The target was a DUF3024 domain-containing protein from Vibrio.

Target sequence: MGLVSLLQRQVESRAQLICKQRNQSTPAELGKASYETMSNGVIFIKQHFLLDSTHCDYMNPVAKVSWNGKLNQWQLFLPHHSEIDRWLPYPFLAQSSDLTAIMREIDKDPKSMFWLD

Starting minibinder sequence: SEEERALEEKERIVKRIRKEYPGDLKAAIKATIKAFREKMKAAKSSKMRQEYWRLAAGFIYELNQ

Folding the sequences together gives this model.
């Protein structure tokens, strides 16, 4: 298993745990946490369901975590407010070699910038 | 379109709140965020909820720059 594959497994495992923890503690009316995989990271997503069904009504990306191999750093991004595939660096922890610090920031959301509960 | 409607609502809300908080930009931004979060909760269409979500996210980013 190469270094990139190990890093990808780690970030996916942490994303799964974050989403599980949030879904256990957050009312479903505020949406459900999920993630999508990408080649070098994950995108966290908030899914919103119709009141009368389990069908997903719409979803919003809330954070992107990607590995930058040139910097040997995880990078943390917020979605741009109007350009759908544009990402902005998270100003309070834009990058770190410590994936746990990145994931804690997303989970705790101390600046209320990711999940918008 | 709903996107144009959301933009028009944004302009009205921002103008109104700027008048309520003259000279206090952070307070105006905080009140604007609250207004868009309320609009999001009240919106009846998915597209309008997404547009208000994005607007709120943008002002939250600006507040924390």
């Amino acid at each position: 298993m190469g270094l990139v594959s190990l890093l990808q497994r780690q970030v996916e495992s942490r994303a799964q745990l974050i989403c599980k923890q949030r879904n256990q503690s957050t009312p479903a009316e505020l949406g459900k946490a999920s993630y999508e995989t990408m080649s070098n990271g994950v995108i966290f997503i908030k899914q919103h369901f119709l009141l009368d069904s389990t069908h997903c009504d719409y979803m919003n990306p809330v954070a992107k975590v990607s590995w930058n191999g040139k910097l040997n750093q995880w990078q943390l991004f917020l979605p741009h407010h109007s350009e759908i595939d544009r990402w902005l660096p998270y100003p309070f922890l834009a990058q770190s070699s410590d994936l746990t610090a990145i994931m804690r920031e997303i989970d705790k959301d101390p600046k209320s910038m990711f999940w918008l509960d | 379109s709903e996107e144009e409607r959301a933009l028009e609502e944004k302009e009205r809300i921002v103008k109104r709140i700027r008048k309520e908080y003259p000279g206090d930009l952070k307070a105006a931004i905080k009140a604007t965020i609250k207004a868009f979060r309320e609009k999001m909760k009240a919106a009846k269409s998915s597209k309008m909820r997404q547009e208000y979500w994005r607007l709120a996210a943008g002002f939250i980013y600006e507040l924390n720059q």

Every structure and outcome here reflects a computed view of the interface, and none was measured in a laboratory.

The first design carried Y61H, in the binder's third helix. The tyrosine had lain against target L78, L88, P91 and M113 and made a hydrogen bond to the backbone of target P89. With Y61H applied, the hold on the target was predicted to weaken, and the starting design remained the current lead. The variant could not be placed reliably on the target, so there were no new contacts to read. Histidine is smaller and more polar than tyrosine, and was probably a poorer match for a patch of leucine, proline and methionine.

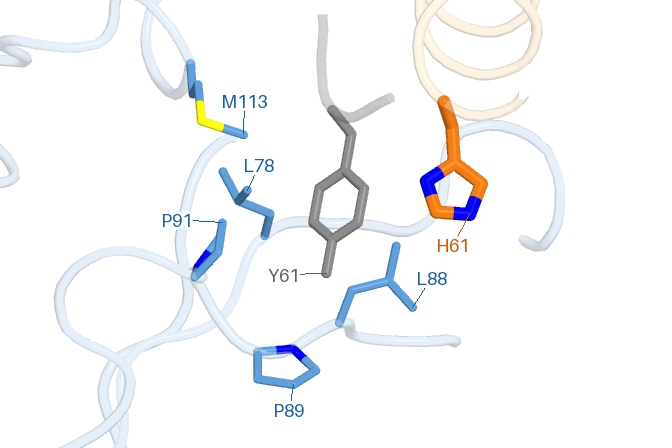
Y61H overlaid on the earlier pose, with the old side chain in gray, the new one in orange and target L78, L88, P89, P91 and M113 in blue. The close-ups each come from a single predicted structure, whose polar contacts are dashed; some don't hold up in repeat predictions, and the text doesn't count them.

Next came R49K, nearer the start of the same helix, where the arginine had formed a salt bridge with target D57 and leaned on target Y58. The binder was predicted to outperform the current lead, and R49K was carried forward. Lysine gave up the salt bridge, kept Y58 and reached target L50. Elsewhere, binder W53 picked up target W115, while binder S46 lost a hydrogen bond to D57 and binder Y61 lost touch with target P91. The salt bridge was apparently dispensable, and the added nonpolar packing may have more than paid for it.

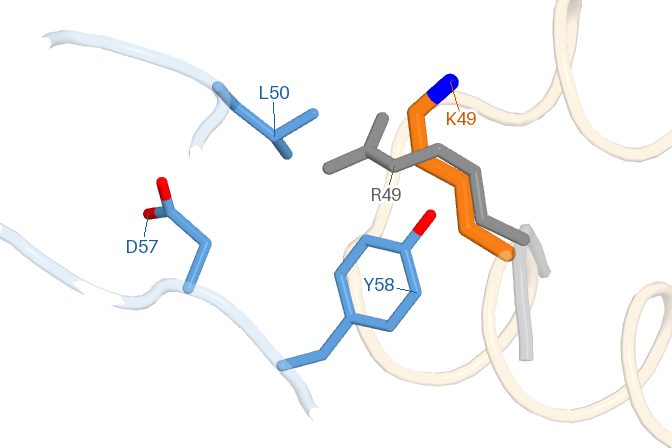
R49K beside target L50, D57 and Y58.

Q50H changed the neighboring binder residue, a glutamine that had rested on target Y58 and hydrogen-bonded to the backbone of target M59. Placed in the current lead, it appeared strongly unfavorable to predicted binding and was dropped. No trustworthy arrangement of the complex emerged. M59 lies in a strand, where the backbone offers hydrogen bonds in fixed directions, and a stiff imidazole likely could not reproduce the reach and angle of the glutamine amide.

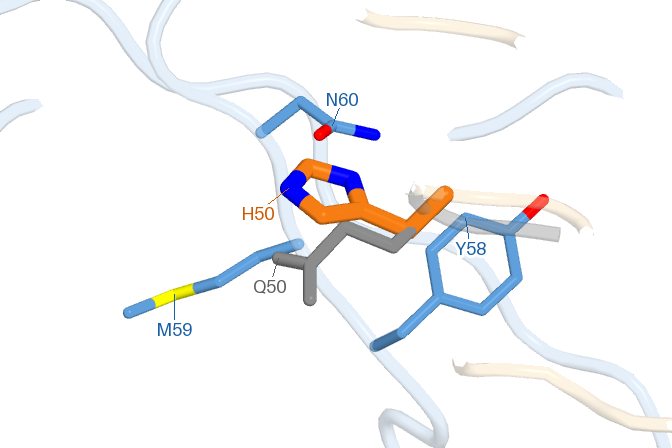
Q50H overlaid on the earlier pose, with target Y58, M59 and N60.

A57E put a carboxylate midway along the third helix, where alanine had only grazed target L116. The replacement was computed to be very unfavorable for binding and was not kept. The binder's position on the target became uncertain. A plausible reading is that glutamate brought a charge into the greasy surroundings of target M113 and L116, where it would have had to shed water with little in return.

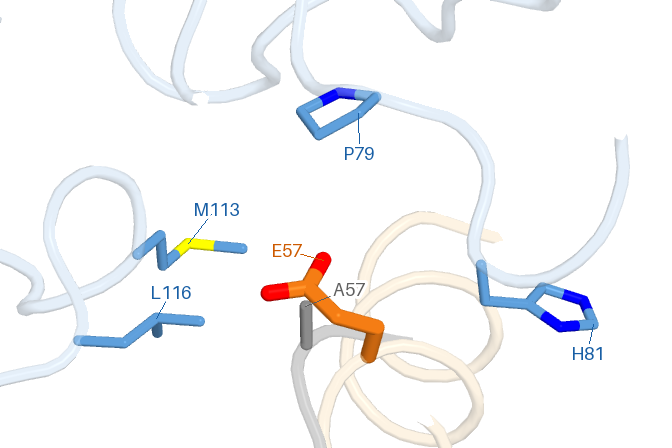
A57E with target P79, H81, M113 and L116.

E8R reversed a charge in the first helix, at a position with no consistent contact with the target. With this replacement, the interaction was expected to strengthen, and the design became the current lead. The arginine made no lasting contact either, and the only addition was binder W53 settling against target V62. An indirect effect on the binder's fold or overall charge was possible, but the contacts did not establish a cause.

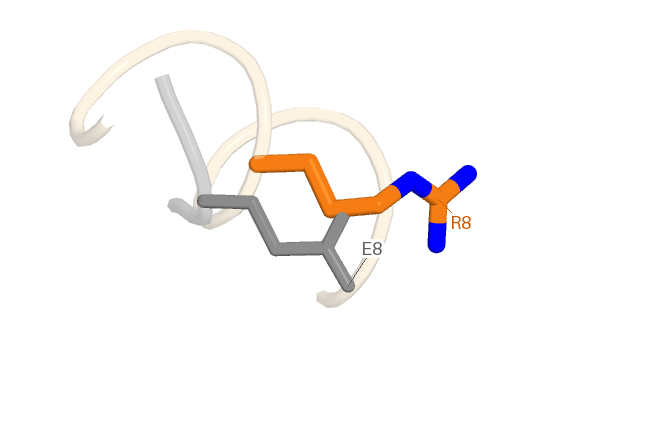
E8R, with the old binder overlaid on the new pose and no target residue near enough to draw.

R5E/Q65I altered both ends of the binder, one residue in the first helix and the other at the C terminus. Neither had been steadily engaged with the target. This binder outperformed the current lead by a wide margin in the prediction, and both replacements were retained. E5 remained uninvolved, whereas I65 lay against target P91. The second helix also gained packing, with binder I33 on target L116, binder R37 on target L30 and binder M40 on target Y58. In exchange, R37 lost its hydrogen bond to the backbone of target D117, and binder K49 and I60 let go of target L50 and L116, respectively. Spreading the hydrophobic contact to the terminus and the second helix may have driven the gain, although neither replacement was tested alone.

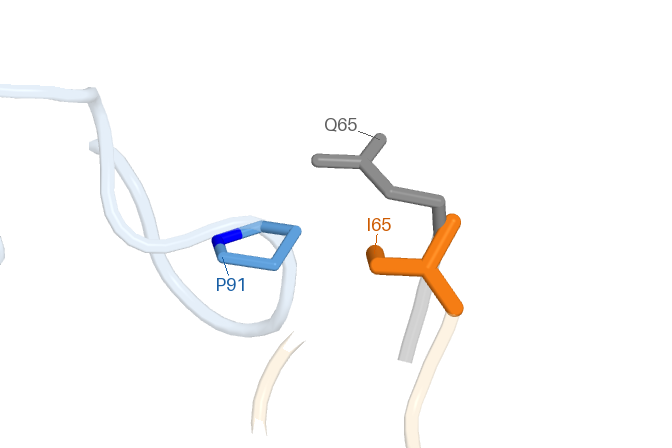
Q65I next to target P91.

I65L then exchanged that terminal isoleucine, which sat on target P91, for its isomer. In the model it seemed inconsequential for binding, so isoleucine stayed. Leucine touched the same proline, suggesting that this contact was indifferent to where the aliphatic side chain branched.

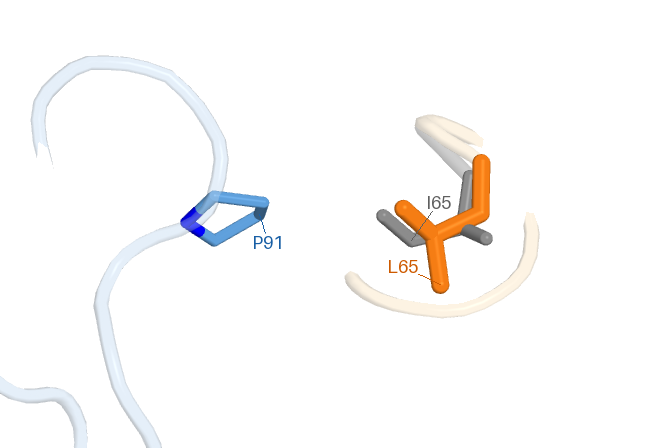
I65L next to target P91.

W53F reduced the size of a central residue in the third helix, a tryptophan that had spread across target K46, N60, V62, W115 and L116. The replacement was predicted to be roughly neutral for binding, and the current lead kept its tryptophan. Phenylalanine held the same partners except W115, and added target H48. Around it, binder Q50 gained packing and a backbone hydrogen bond with target N60, binder A57 closed on L116, and binder S46 came off target Y58. A smaller aromatic ring could apparently cover this surface about as well, given some settling by its neighbors.

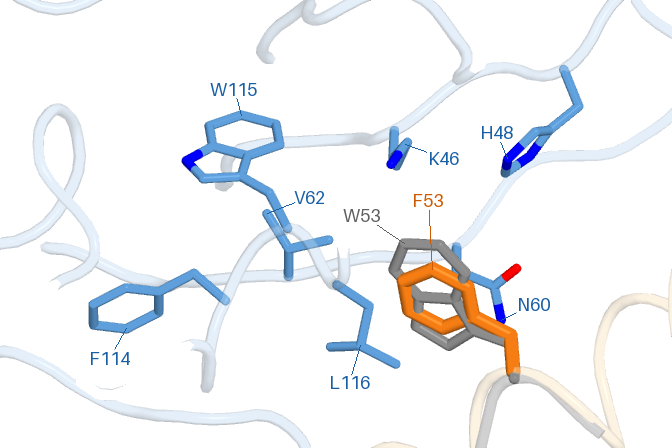
W53F among target K46, H48, N60, V62, W115 and L116.

I29Y/R54H combined replacements in the second and third helices. Binder I29 had just brushed target K111 and S112, and binder R54 had lain against target H81. With both applied, binding was predicted to weaken sharply, and the pair was discarded. Y29 found no regular partner, while H54 stayed on H81 and hydrogen-bonded to its backbone. Binder K49, Q50 and I60 regained contacts with target L50, N60 and L116, respectively, but the second helix lost the packing made by I33, R37 and M40. That loss may have outweighed the gains, though it could not be assigned to either replacement.

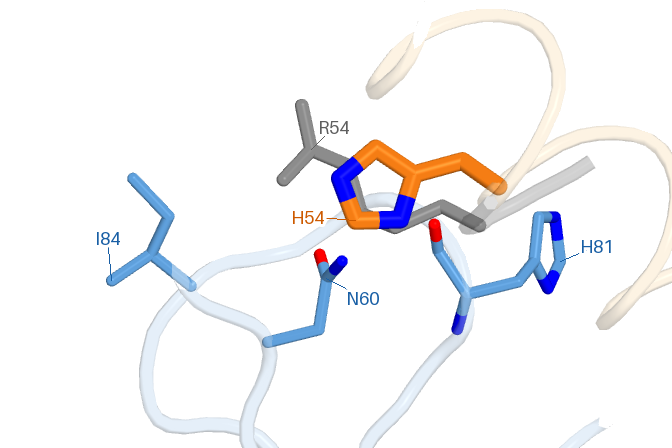
R54H with target N60, H81 and I84.

S46N/Y61V changed opposite ends of the third helix. The serine had hydrogen-bonded to both the backbone and side chain of target D57 and touched target Y58, while the tyrosine by now contacted target L78, H81, P91 and M113. As modelled, the binder performed much like the current lead, which was left unchanged. N46 kept the backbone bond and Y58, and V61 reached only M113. Binder A57 and I60 both gained contact with target L116, and binder Q50 with target N60, perhaps compensating. Set beside Y61H, this hinted that nonpolar character mattered more at position 61 than a ring, although the two were tried in different backgrounds.

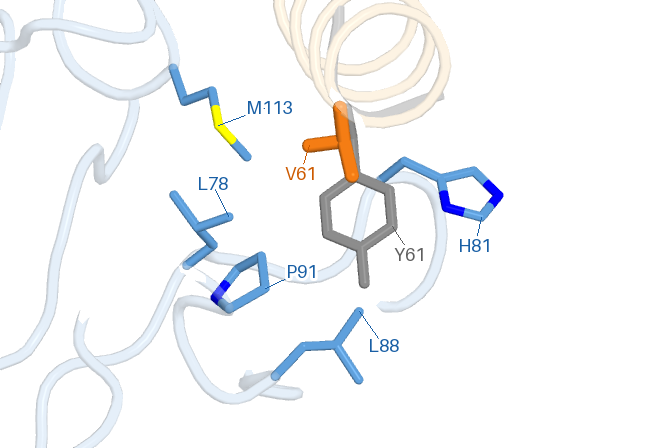
Y61V with target L78, H81, L88, P91 and M113.

S46L put a hydrocarbon side chain in place of the same serine, with its hydrogen bonds to target D57 and its contact with target Y58. It appeared to make little difference to computed binding and was not adopted. Leucine lost the hydrogen bonds but stayed on Y58, and binder K49 recovered target L50. Those bonds were probably worth little, or were repaid by nonpolar contact.

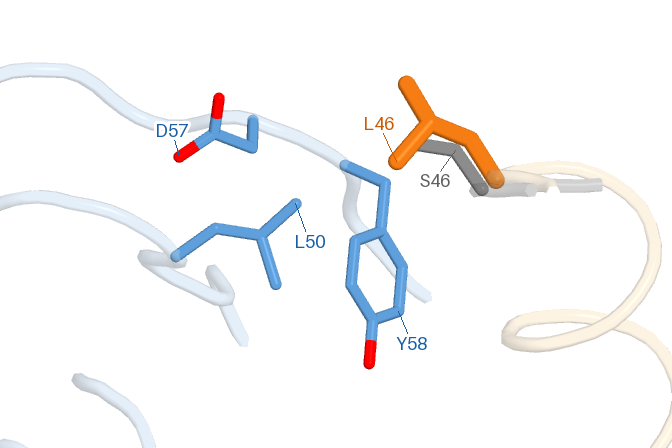
S46L beside target L50, D57 and Y58.

R37F replaced a second-helix arginine that had lain along target L30 and hydrogen-bonded to the backbone of target L116, with its positive charge close to that of target K46. R37F was predicted to be highly unfavorable for binding, and arginine was retained. The variant had no well-defined placement on the target. Any relief of charge repulsion was presumably outweighed by losing the hydrogen bond, or by fitting a rigid ring where a flexible chain had been.

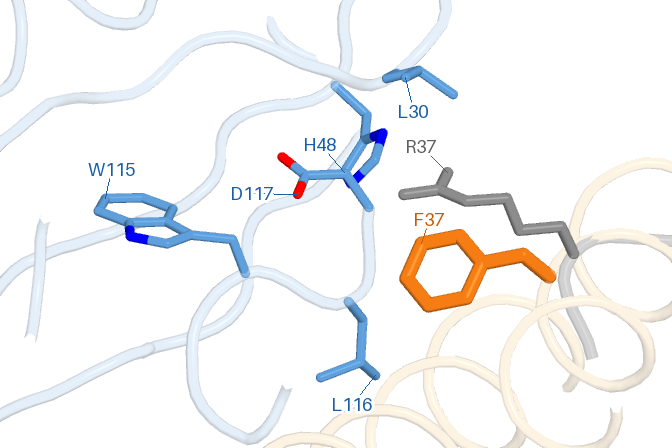
R37F overlaid on the earlier pose, with target L30, H48, W115, L116 and D117.

A57L returned to the binder alanine that sat just within reach of target L116. With leucine there, binding was expected to persist about unchanged, and the current lead stood. The new side chain packed against target M113 and L116, and binder A56 also met L116, but binder M40 lost target Y58 and binder S46 lost its bond to the backbone of target D57. There was evidently room for a larger residue, which pointed to charge more than bulk as the trouble with A57E.

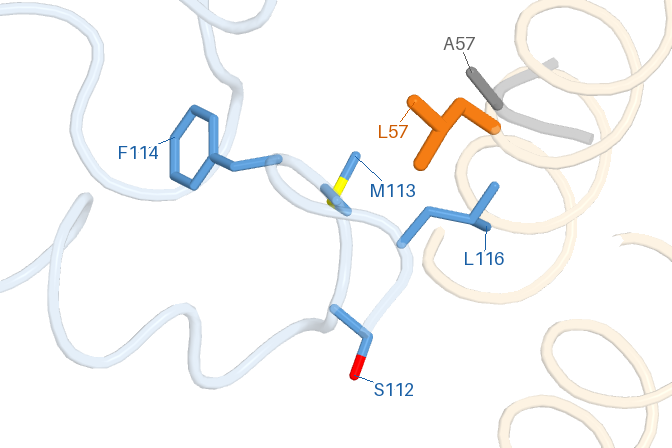
A57L with target S112, M113, F114 and L116.

I60Q introduced an amide late in the third helix, where isoleucine had rested on target M113. The resulting binder fell far short of the current lead in the prediction and was set aside. Locally it looked well connected, since glutamine hydrogen-bonded to the backbone of target K111 and touched target S112, M113 and L116. Binder R37 and R54 also gained bonds to the backbones of target D117 and H81, respectively. However, binder I33, R37 and M40 lost their packing, just as with I29Y/R54H. The added polar contacts seemed a poor trade for a hydrophobic side chain on M113 and a well-seated second helix.

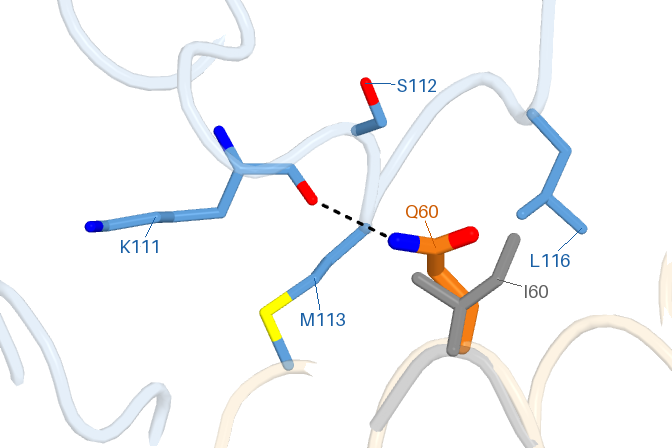
I60Q with target K111, S112, M113 and L116.

I33Y/R37L changed two residues a turn apart on the second helix. Binder I33 had touched target L116, and binder R37 had bonded to that residue's backbone while lying against target L30, near target K46. In the current lead, the pair seemed severely unfavorable to modelled binding, and neither was kept. No dependable complex was obtained. Leucine, like phenylalanine, could not supply the arginine's hydrogen bond, and tyrosine may have crowded L116, but their effects could not be separated.

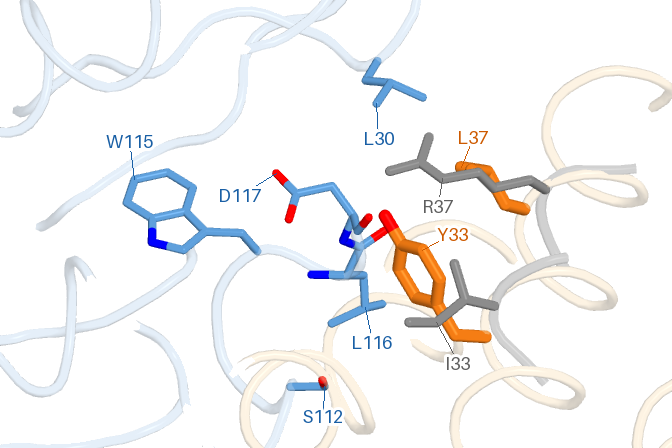
I33Y/R37L overlaid on the earlier pose, with target L30, S112, W115, L116 and D117.

W53Q substituted an amide for the indole that covered target K46, N60, V62, W115 and L116. It was computed to be very unfavorable for binding, so tryptophan remained. The binder no longer took up a clear position on the target. Since phenylalanine had been tolerated, the likely requirement was a broad nonpolar face, which glutamine lacks.

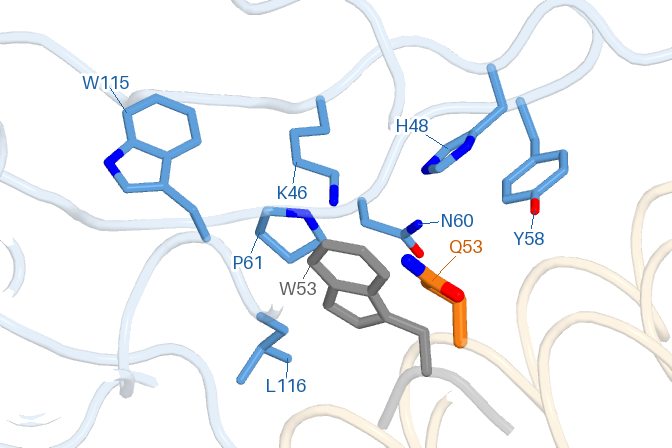
W53Q among target K46, H48, Y58, N60, W115 and L116.

Y61W enlarged the binder ring lying against target L78, H81, P91 and M113. With this replacement, the strength of the interaction was predicted to stay about the same, and tyrosine was kept. Tryptophan preserved those partners and added target L88, while binder I65 reached target F92. Together with the valine design, this suggested that covering more of this patch brought little further benefit.

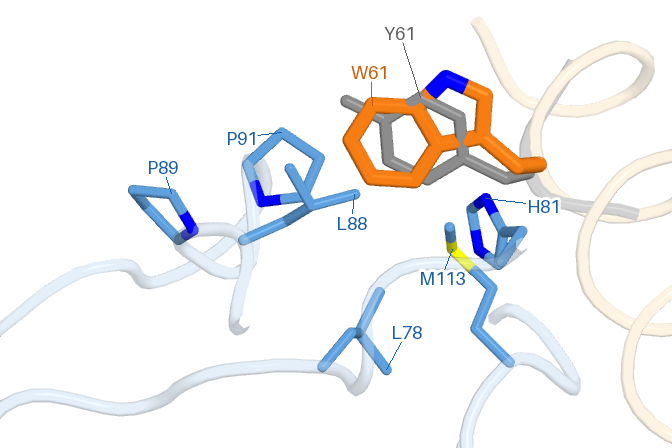
Y61W with target L78, H81, L88, P89, P91 and M113.

The best design overall was R5E/E8R/R49K/Q65I, which had a confidently modelled interface and was predicted to bind far better than the starting minibinder.

Final sequence: SEEEEALREKERIVKRIRKEYPGDLKAAIKATIKAFREKMKAAKSSKMKQEYWRLAAGFIYELNI

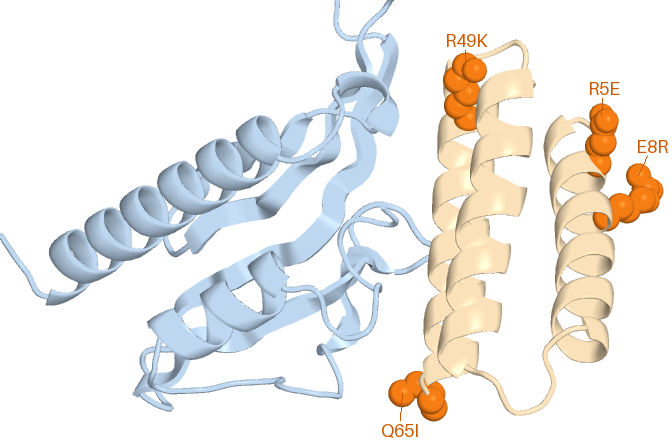
The whole final complex, with the target in pale blue, the binder in pale orange and the side chains of R5E/E8R/R49K/Q65I as orange spheres.

Taken together, the predictions favored a largely hydrophobic third helix, secured by hydrogen bonds to the target backbone and supported by the second helix. The core called for an aromatic residue at binder position 53, either tryptophan or phenylalanine, over target N60, V62 and L116. Glutamine at binder position 50 and arginine at 37 supplied the bonds to the backbones of target M59 and L116, and isoleucine at 60 suited target M113. Lysine was preferred to arginine at binder position 49, beside target Y58. Packing by binder I33, R37 and M40 accompanied the largest predicted gain, as did an aliphatic residue at 65 on target P91. In the first helix, R8 was favored and E5 came along with I65, though neither made steady contact with the target.

There was latitude at binder position 46, and among hydrophobic side chains at 57, 61 and 65, but none of those alternatives improved predicted binding. The predictions argued against a negative charge at 57, histidine at 50 or 61, glutamine at 53 or 60, and a hydrophobic substitute for R37. They also disfavored designs that gained hydrogen bonds while giving up the packing of the second helix.